# Designing a minibinder for a RanBD1 domain-containing protein

The target is a RanBD1 domain-containing protein from Mesangiospermae.

Target sequence: MHQIMQMMPSSPSVKKSEEKGIVVVHEVKCKLYVKSIDPADKDSWKDKGTGQLSIRCKEGISKGSADSKPTVIVRNDVGKVLLNALLYPGIKTSAQKNSLVVIFHTSDEGGDNNNVVARTFLIRTKSAEDRNKLATAIQEYAPAS

Starting binder: QSFSPEEELEIMLSVLSIDFPEFSSKEIKKFKKKVKSDPKILKKFVRLYEDGDDDKLEEFIRKVLKSQ

Folding the sequences together gives this model.
Amino acid sequence: MHQIMQMMPSSPSVKKSEEKGIVVVHEVKCKLYVKSIDPADKDSWKDKGTGQLSIRCKEGISKGSADSKPTVIVRNDVGKVLLNALLYPGIKTSAQKNSLVVIFHTSDEGGDNNNVVARTFLIRTKSAEDRNKLATAIQEYAPAS
Amino acid sequence: QSFSPEEELEIMLSVLSIDFPEFSSKEIKKFKKKVKSDPKILKKFVRLYEDGDDDKLEEFIRKVLKSQ
């Protein structure tokens, strides 16, 4: 007779998303900047404004699987989407004071094409602790290489 | 998963415009060139940046911009 009893680990706390089959696995208030790619102004940052960052995944898919479609969304207080980008394998972050610098692939600003390009974002949080939690969440939910 | 040291330096330099909005884009570009060309400036920049004392870092940036 085999009897294997193990203490199940506690489930992490997740919040309901606005869409069925999507779970929000991280949230933080932030200010968002994107580095200019304008040849006349490429050494500056564009202020995208303040918003709520969420990391969203498909419900019931293992984290680390690309099938979970882990997505970073930032929305401002009127619901405008400031950032909508997939997390990807090997994504890197750099901690800069209360900010996190990350490269995402997003649509060109103002373009009619749906081509995505690599853009450098700075995500400023209220504290270094919030920045570290965000960096950890990005690495935790990014697809495995 | 982390950026290379060269990439980290570029990131540190690029965020100066957010942290020190009193400097123009031209001034930041000039400072970046001096940091990359002079190892003594580079070493002091990184130390002051990591110390987190923005007043000392601002003073250092102004000193470097004044130099030839």
């Amino acid at each position: 007779m085999h009897q294997i009893m193990q203490m199940m680990p506690s489930s992490p706390s997740v919040k309901k998303s606005e869409e069925k089959g999507i779970v929000v696995v991280h949230e933080v208030k932030c200010k968002l900047y994107v580095k200019s790619i304008d040849p006349a102004d490429k050494d500056s940052w564009k202020d995208k404004g303040t918003g709520q960052l969420s990391i969203r995944c498909k419900e019931g898919i293992s984290k680390g699987s690309a099938d979970s479609k882990p997505t970073v969304i930032v929305r401002n207080d009127v619901g405008k989407v400031l950032l909508n980008a997939l997390l990807y394998p090997g994504i890197k972050t750099s901690a800069q004071k209360n900010s996190l610098v990350v490269i995402f692939h997003t649509s060109d600003e103002g373009g009619d094409n749906n081509n995505v390009v690599a853009r450098t974002f700075l995500i400023r949080t209220k504290s270094a602790e919030d920045r570290n939690k965000l960096a950890t969440a990005i690495q935790e939910y990014a697809p495995a290489s | 998963q982390s950026f290379s040291p060269e990439e980290e330096l570029e990131i540190m330099l690029s965020v100066l415009s957010i942290d020190f909005p009193e400097f123009s884009s031209k001034e930041i570009k000039k400072f970046k060139k001096k940091v990359k060309s002079d190892p003594k400036i580079l070493k002091k920049f990184v130390r002051l940046y990591e110390d987190g004392d923005d007043d000392k870092l601002e003073e250092f940036i102004r000193k470097v911009l004044k130099s030839q």

Every structure and outcome here comes from computation, and no affinity has been measured.

## 1. Mutant E8R/D19R

If E8R/D19R were built, would it outbind the incumbent, the best design so far and for now the starting binder? Probably not; it is predicted to fall far short.

Both replacements reverse a charge on the binder's first helix. E8 hydrogen-bonds to target S94 and Q96, whereas R8 finds no stable partner. D19 forms salt bridges with target K97 and R124, whereas R19 brings a positive charge up against K97. Lost bonds and repulsion probably both contribute.

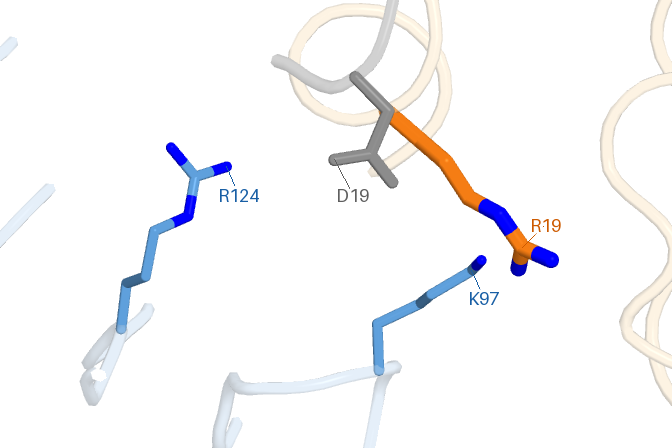
D19R beside target K97 and R124, with the old side chain gray, the new one orange and target residues blue. These views use one predicted model apiece and draw its polar contacts as dashes; only those that persist from model to model count as bonds in the text.

## 2. Mutant Q1N/V15A

How does Q1N/V15A affect the bound state? It is predicted to destabilise it greatly.

At the binder's tip, N1 keeps the contact with target G90, reaches K92, and hydrogen-bonds to Q139 and the I91 backbone. In the first helix, V15 rests against target L122, but A15 only grazes L122 and W45. The likeliest explanation is that alanine leaves a hydrophobic space underfilled, which the new bonds cannot offset.

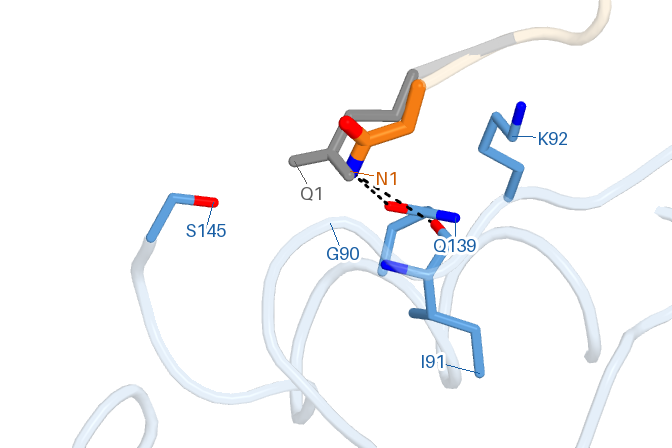
Q1N with target G90, I91, K92 and Q139.

## 3. Mutant S2N/F3N

We need a binder at least as good as the incumbent; does S2N/F3N clear that bar? No, it is predicted to miss by a wide margin.

In the binder's opening loop, S2 merely brushes target K92, while F3 lies across K92, T93 and S94. The mutant cannot be placed reliably on the target. Trading a broad aromatic ring for a small polar amide is the more plausible cause.

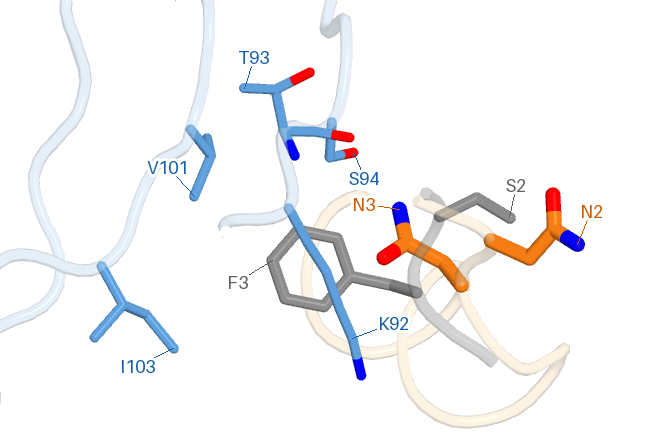
S2N/F3N overlaid on the incumbent's pose, with target K92, T93, S94, V101 and I103.

## 4. Mutant Q1E/Y49M/D54M

Would Q1E/Y49M/D54M, once made, beat the incumbent? Probably not; its predicted binding is weaker.

E1 adds contact with target K92. However, Y49 in the binder's third helix leans on and hydrogen-bonds to target Q96, which M49 hardly reaches. In the fourth helix, M54 touches target K97 but cannot replace the salt bridge of D54, and binder D19 loses its bridge to that lysine too. Leaving K97 without these acidic partners may be costly.

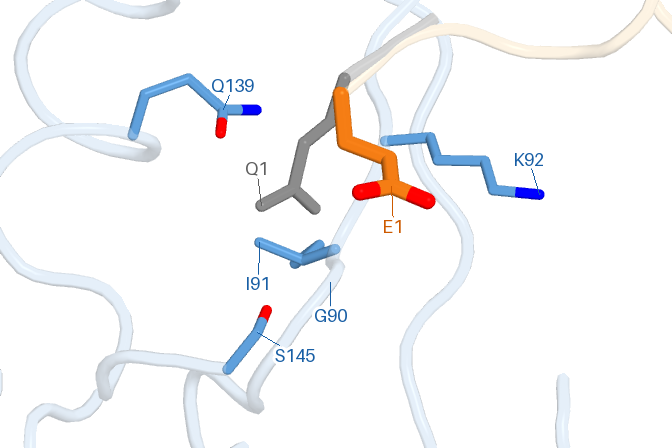
Q1E with target G90, I91, K92 and Q139.

## 5. Mutant M12K/E22M

What does M12K/E22M do to the bound state? It is predicted to stabilise it, and this mutant becomes the incumbent.

Binder position 12, in the first helix, only skims target Q96 as either methionine or lysine. Position 22, in a loop, has no lasting target contact before or after. Binder S14 even loses its packing against target W45. The contacts do not explain the gain, and neither replacement can be credited alone.

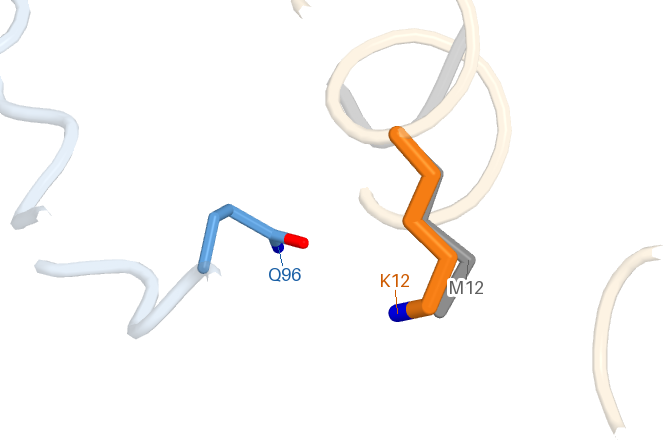
M12K beside target Q96.

## 6. Mutant Q1E/I11L/Y49N

Is Q1E/I11L/Y49N at least a match for the incumbent? No, it is predicted to fall short.

E1 sits more loosely than Q1 against target G90 and K92. In the first helix, I11 touches target Q96 and V101, but the differently branched L11 keeps only V101. N49 gives up the tyrosine's hold on target Q96 and scarcely meets K97. Binder E10 also ends up near target D43, a like charge. Reduced coverage of Q96 is one reasonable explanation.

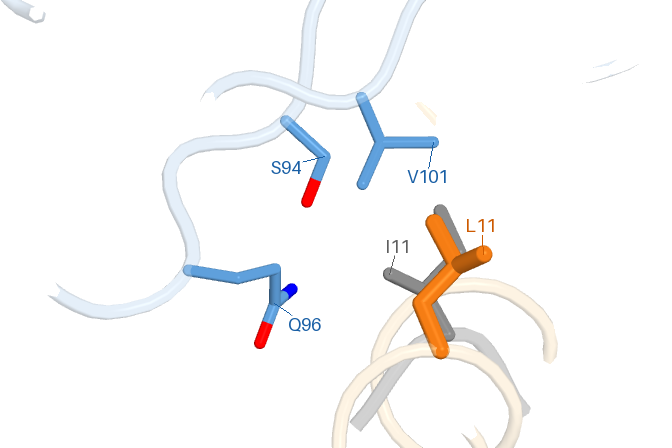
I11L with target S94, Q96 and V101.

## 7. Mutant Q1N/Y49F

Assuming Q1N/Y49F were built, would it bind better than the incumbent? Probably not; the prediction puts it behind.

N1 touches target G90 and K92 just as Q1 does, without the hydrogen bonds seen in mutant 2. F49 still lies against target Q96 and K97, but it lacks the hydroxyl that bonds to Q96. That missing bond may account for the decline, although the two replacements are not separated.

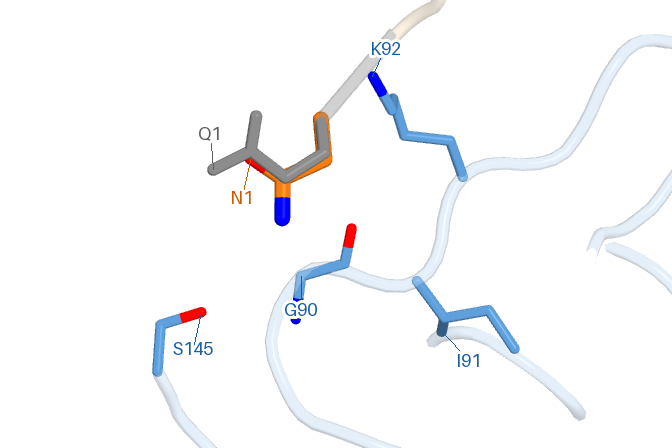
Q1N with target G90, I91 and K92.

## 8. Mutant F3W/I18S/K29R

How would you describe the effect of F3W/I18S/K29R on the bound state? It is predicted to be strongly destabilising.

No dependable binding pose emerges. In the incumbent, F3 covers target K92, T93 and S94, and I18 in the first helix nestles against target Y33, W45 and L122. K29, in the second helix, is barely in reach of target D43. Serine may strip away a hydrophobic anchor, and tryptophan may be too bulky at position 3.

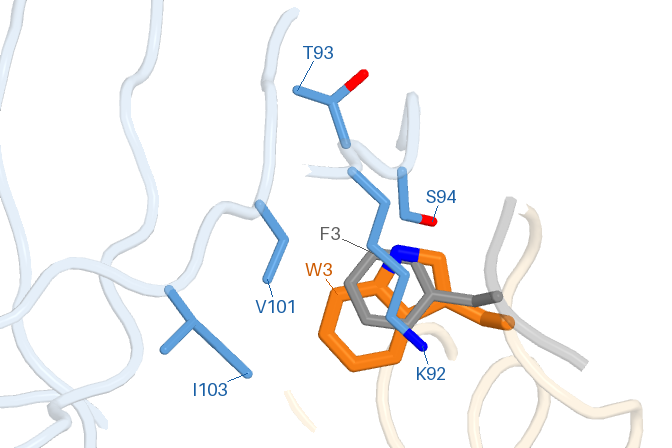
F3W with target K92, T93, S94, V101 and I103.

## 9. Mutant F3E/K32M

Does F3E/K32M meet the standard set by the incumbent? No, its predicted binding is far weaker.

E3 only grazes target K92, abandoning the surface that F3 covers, and binder E7 loses its salt bridge to K92. In the second helix, M32 makes closer contact with target D43 than K32 does. The result suggests that an acid near the target's lysine is no substitute for the ring's packing.

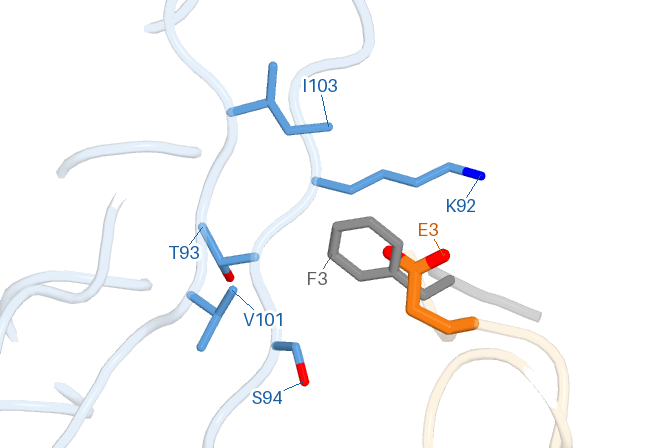
F3E with target K92, T93, S94, V101 and I103.

## 10. Mutant S17V/I18F

If S17V/I18F were made, would it outdo the incumbent? Probably not; they are predicted to be about even, so the incumbent stays.

V17, like S17, only brushes target W45. F18 meets the same target residues as I18: Y33, W45 and L122. This hydrophobic patch seems to accept either a branched or an aromatic side chain. Extra packing elsewhere along the helix brings no clear advantage.

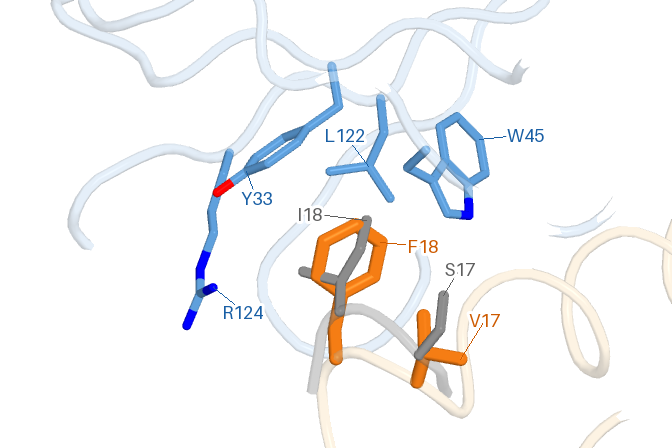
S17V/I18F with target Y33, W45, L122 and R124.

## 11. Mutant E7D/D19E/D54F

What is the impact of E7D/D19E/D54F on the bound state? The prediction is that it is destabilised.

The longer E19 keeps the salt bridge to target R124 and hydrogen-bonds along target K97, N98 and S99. Yet neither E19 nor F54 retains a salt bridge to K97. The shorter D7 loses the bridge to target K92, and binder E8 lets go of target Q96. These losses appear to outweigh the new bonds.

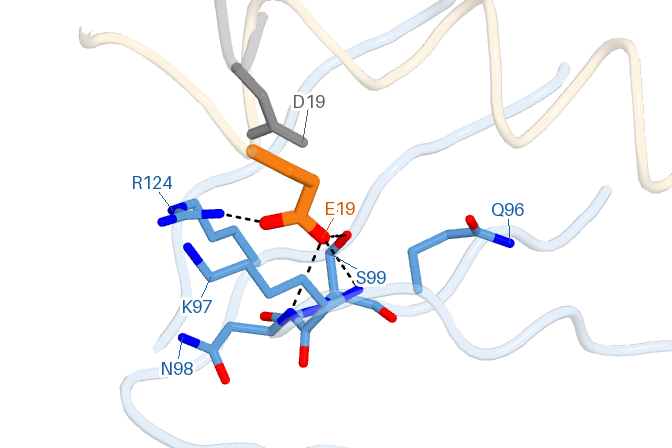
D19E with target Q96, K97, N98, S99 and R124.

## 12. Mutant Q1L/S2Y/Y49E

Can Q1L/S2Y/Y49E at least equal the incumbent? No, it is expected to bind less well.

L1 keeps target G90 but loses K92, which Y2 skims no more firmly than serine does. E49 has no steady partner, leaving the ring's contacts with target Q96 and K97 unfilled, and binder D19 loses its salt bridge to K97. As in mutants 4 and 6, removing the ring at position 49 is a plausible contributor.

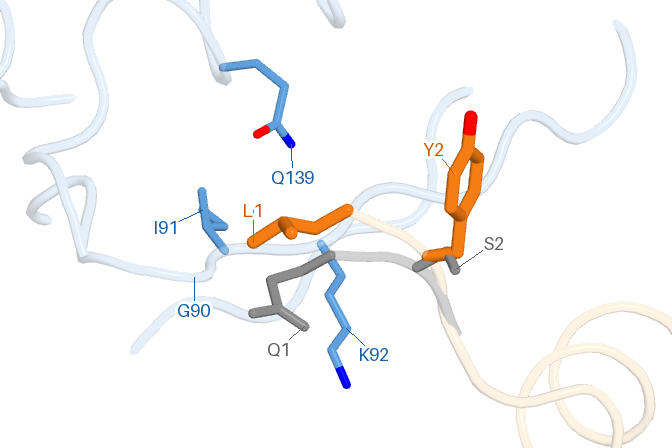
Q1L/S2Y with target G90, I91, K92 and Q139.

## 13. Mutant Q1N/V15I/Y49F

Were Q1N/V15I/Y49F built, would it beat the incumbent? Most likely, yes; its predicted binding is stronger, and it becomes the incumbent.

N1 and F49 make the same contacts as in mutant 7, which falls short and differs only in lacking V15I. That comparison credits the isoleucine. V15 touches target W45 and L122, while the larger I15 spans Q96 and L122. Binder K12 now settles against target Q96 and binder S14 against W45, though binder I18 loses target L122. Fuller packing probably explains the gain, consistent with the poor showing of the V15A-containing mutant.

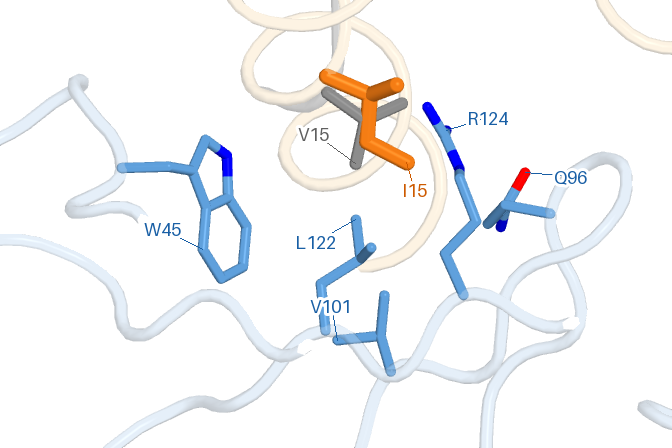
V15I with target W45, Q96, V101, L122 and R124.

## 14. Mutant F3D/I11S/I18W

How does the bound state respond to F3D/I11S/I18W? It is predicted to be severely destabilised.

The mutant has no convincing placement on the target. Three hydrophobic binder residues change together: F3, which lies on target K92, T93, S94 and I103; I11, on Q96 and V101; and I18, on Y33 and W45. Aspartate and serine probably sacrifice packing, while tryptophan may crowd its site. Their separate effects are unknown.

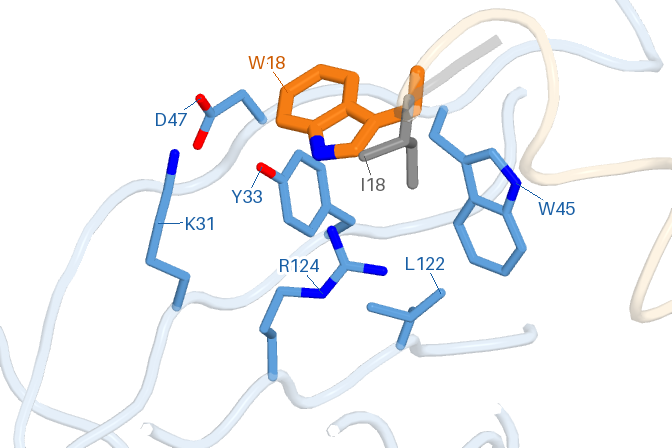
I18W overlaid on the incumbent's pose, with target Y33, W45, L122 and R124.

## 15. Mutant N1D/E8D/K32V

If we require binding no weaker than the incumbent's, does N1D/E8D/K32V qualify? No, it is predicted to fall below that.

D1 preserves the contacts with target G90 and K92. D8, shorter than glutamate, still hydrogen-bonds to target S94 but no longer to Q96. V32 forfeits the salt bridge between binder K32 and target D43. Either lost polar link could explain the drop.

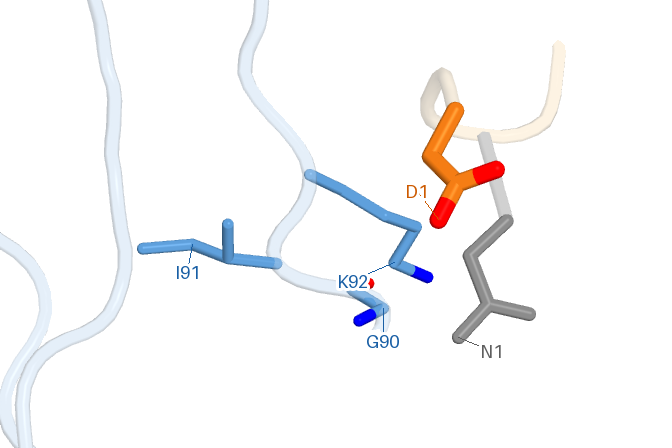
N1D with target G90, I91 and K92.

## 16. Mutant S14N/D19A

Would S14N/D19A, if built, bind better than the incumbent? Probably not; it is predicted to trail far behind.

N14 keeps the backbone hydrogen bond to target W45 and touches target K35, but loses the serine's other bonding and packing with W45. A19 cannot form the salt bridges to target K97 and R124. Binder K12 and F49 also disengage from target Q96. Losing the acid is a likely factor, echoing mutant 1, though S14N may share the blame.

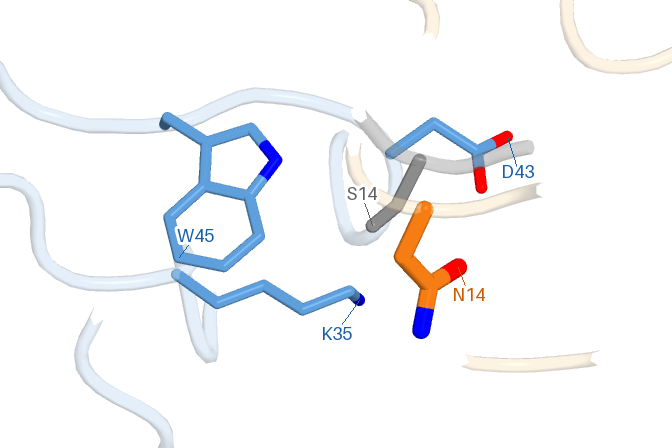
S14N with target K35, D43 and W45.

## What the predictions favor

The best design overall is mutant 13, which carries Q1N/M12K/V15I/E22M/Y49F relative to the start. It is predicted to bind better than the starting binder, with a confidently modelled interface.

Final binder: NSFSPEEELEIKLSILSIDFPMFSSKEIKKFKKKVKSDPKILKKFVRLFEDGDDDKLEEFIRKVLKSQ

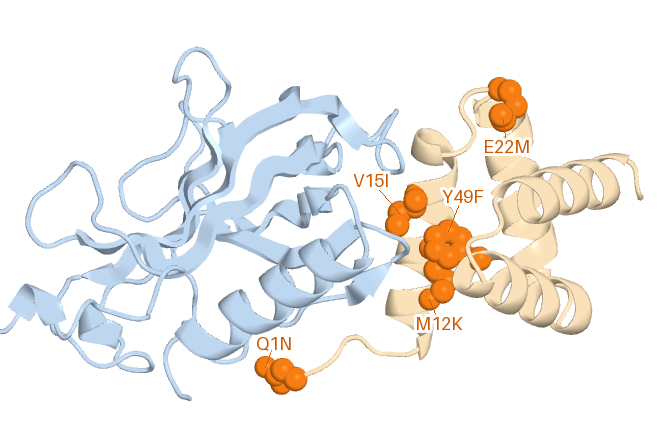
The final complex, with the target pale blue, the binder pale orange and side chains that differ from the start as orange spheres.

The predictions favor hydrophobic binder residues along the target's strands: phenylalanine at 3 over target K92 to S94 and I103, isoleucine at 11 against V101, and isoleucine or phenylalanine at 18 against Y33 and W45. Isoleucine at 15, between target Q96 and L122, has the most direct support. An aromatic ring at binder position 49 covers target Q96 and K97, and the final design does without its hydroxyl.

Around this core, the favored binder keeps acids facing the target's basic residues: E7 for K92, D19 for K97 and R124, and D54 for K97. Binder E8 bonds to target S94 and Q96, binder K12 to Q96, and binder S14 to W45, while binder K32 pairs with target D43.

Because the replacements come in groups, most cautions are inferences. The predictions argue against small or polar substitutes for the hydrophobic anchors, shortening E7 or E8, and neutralising or reversing the acids that face target K97 and R124.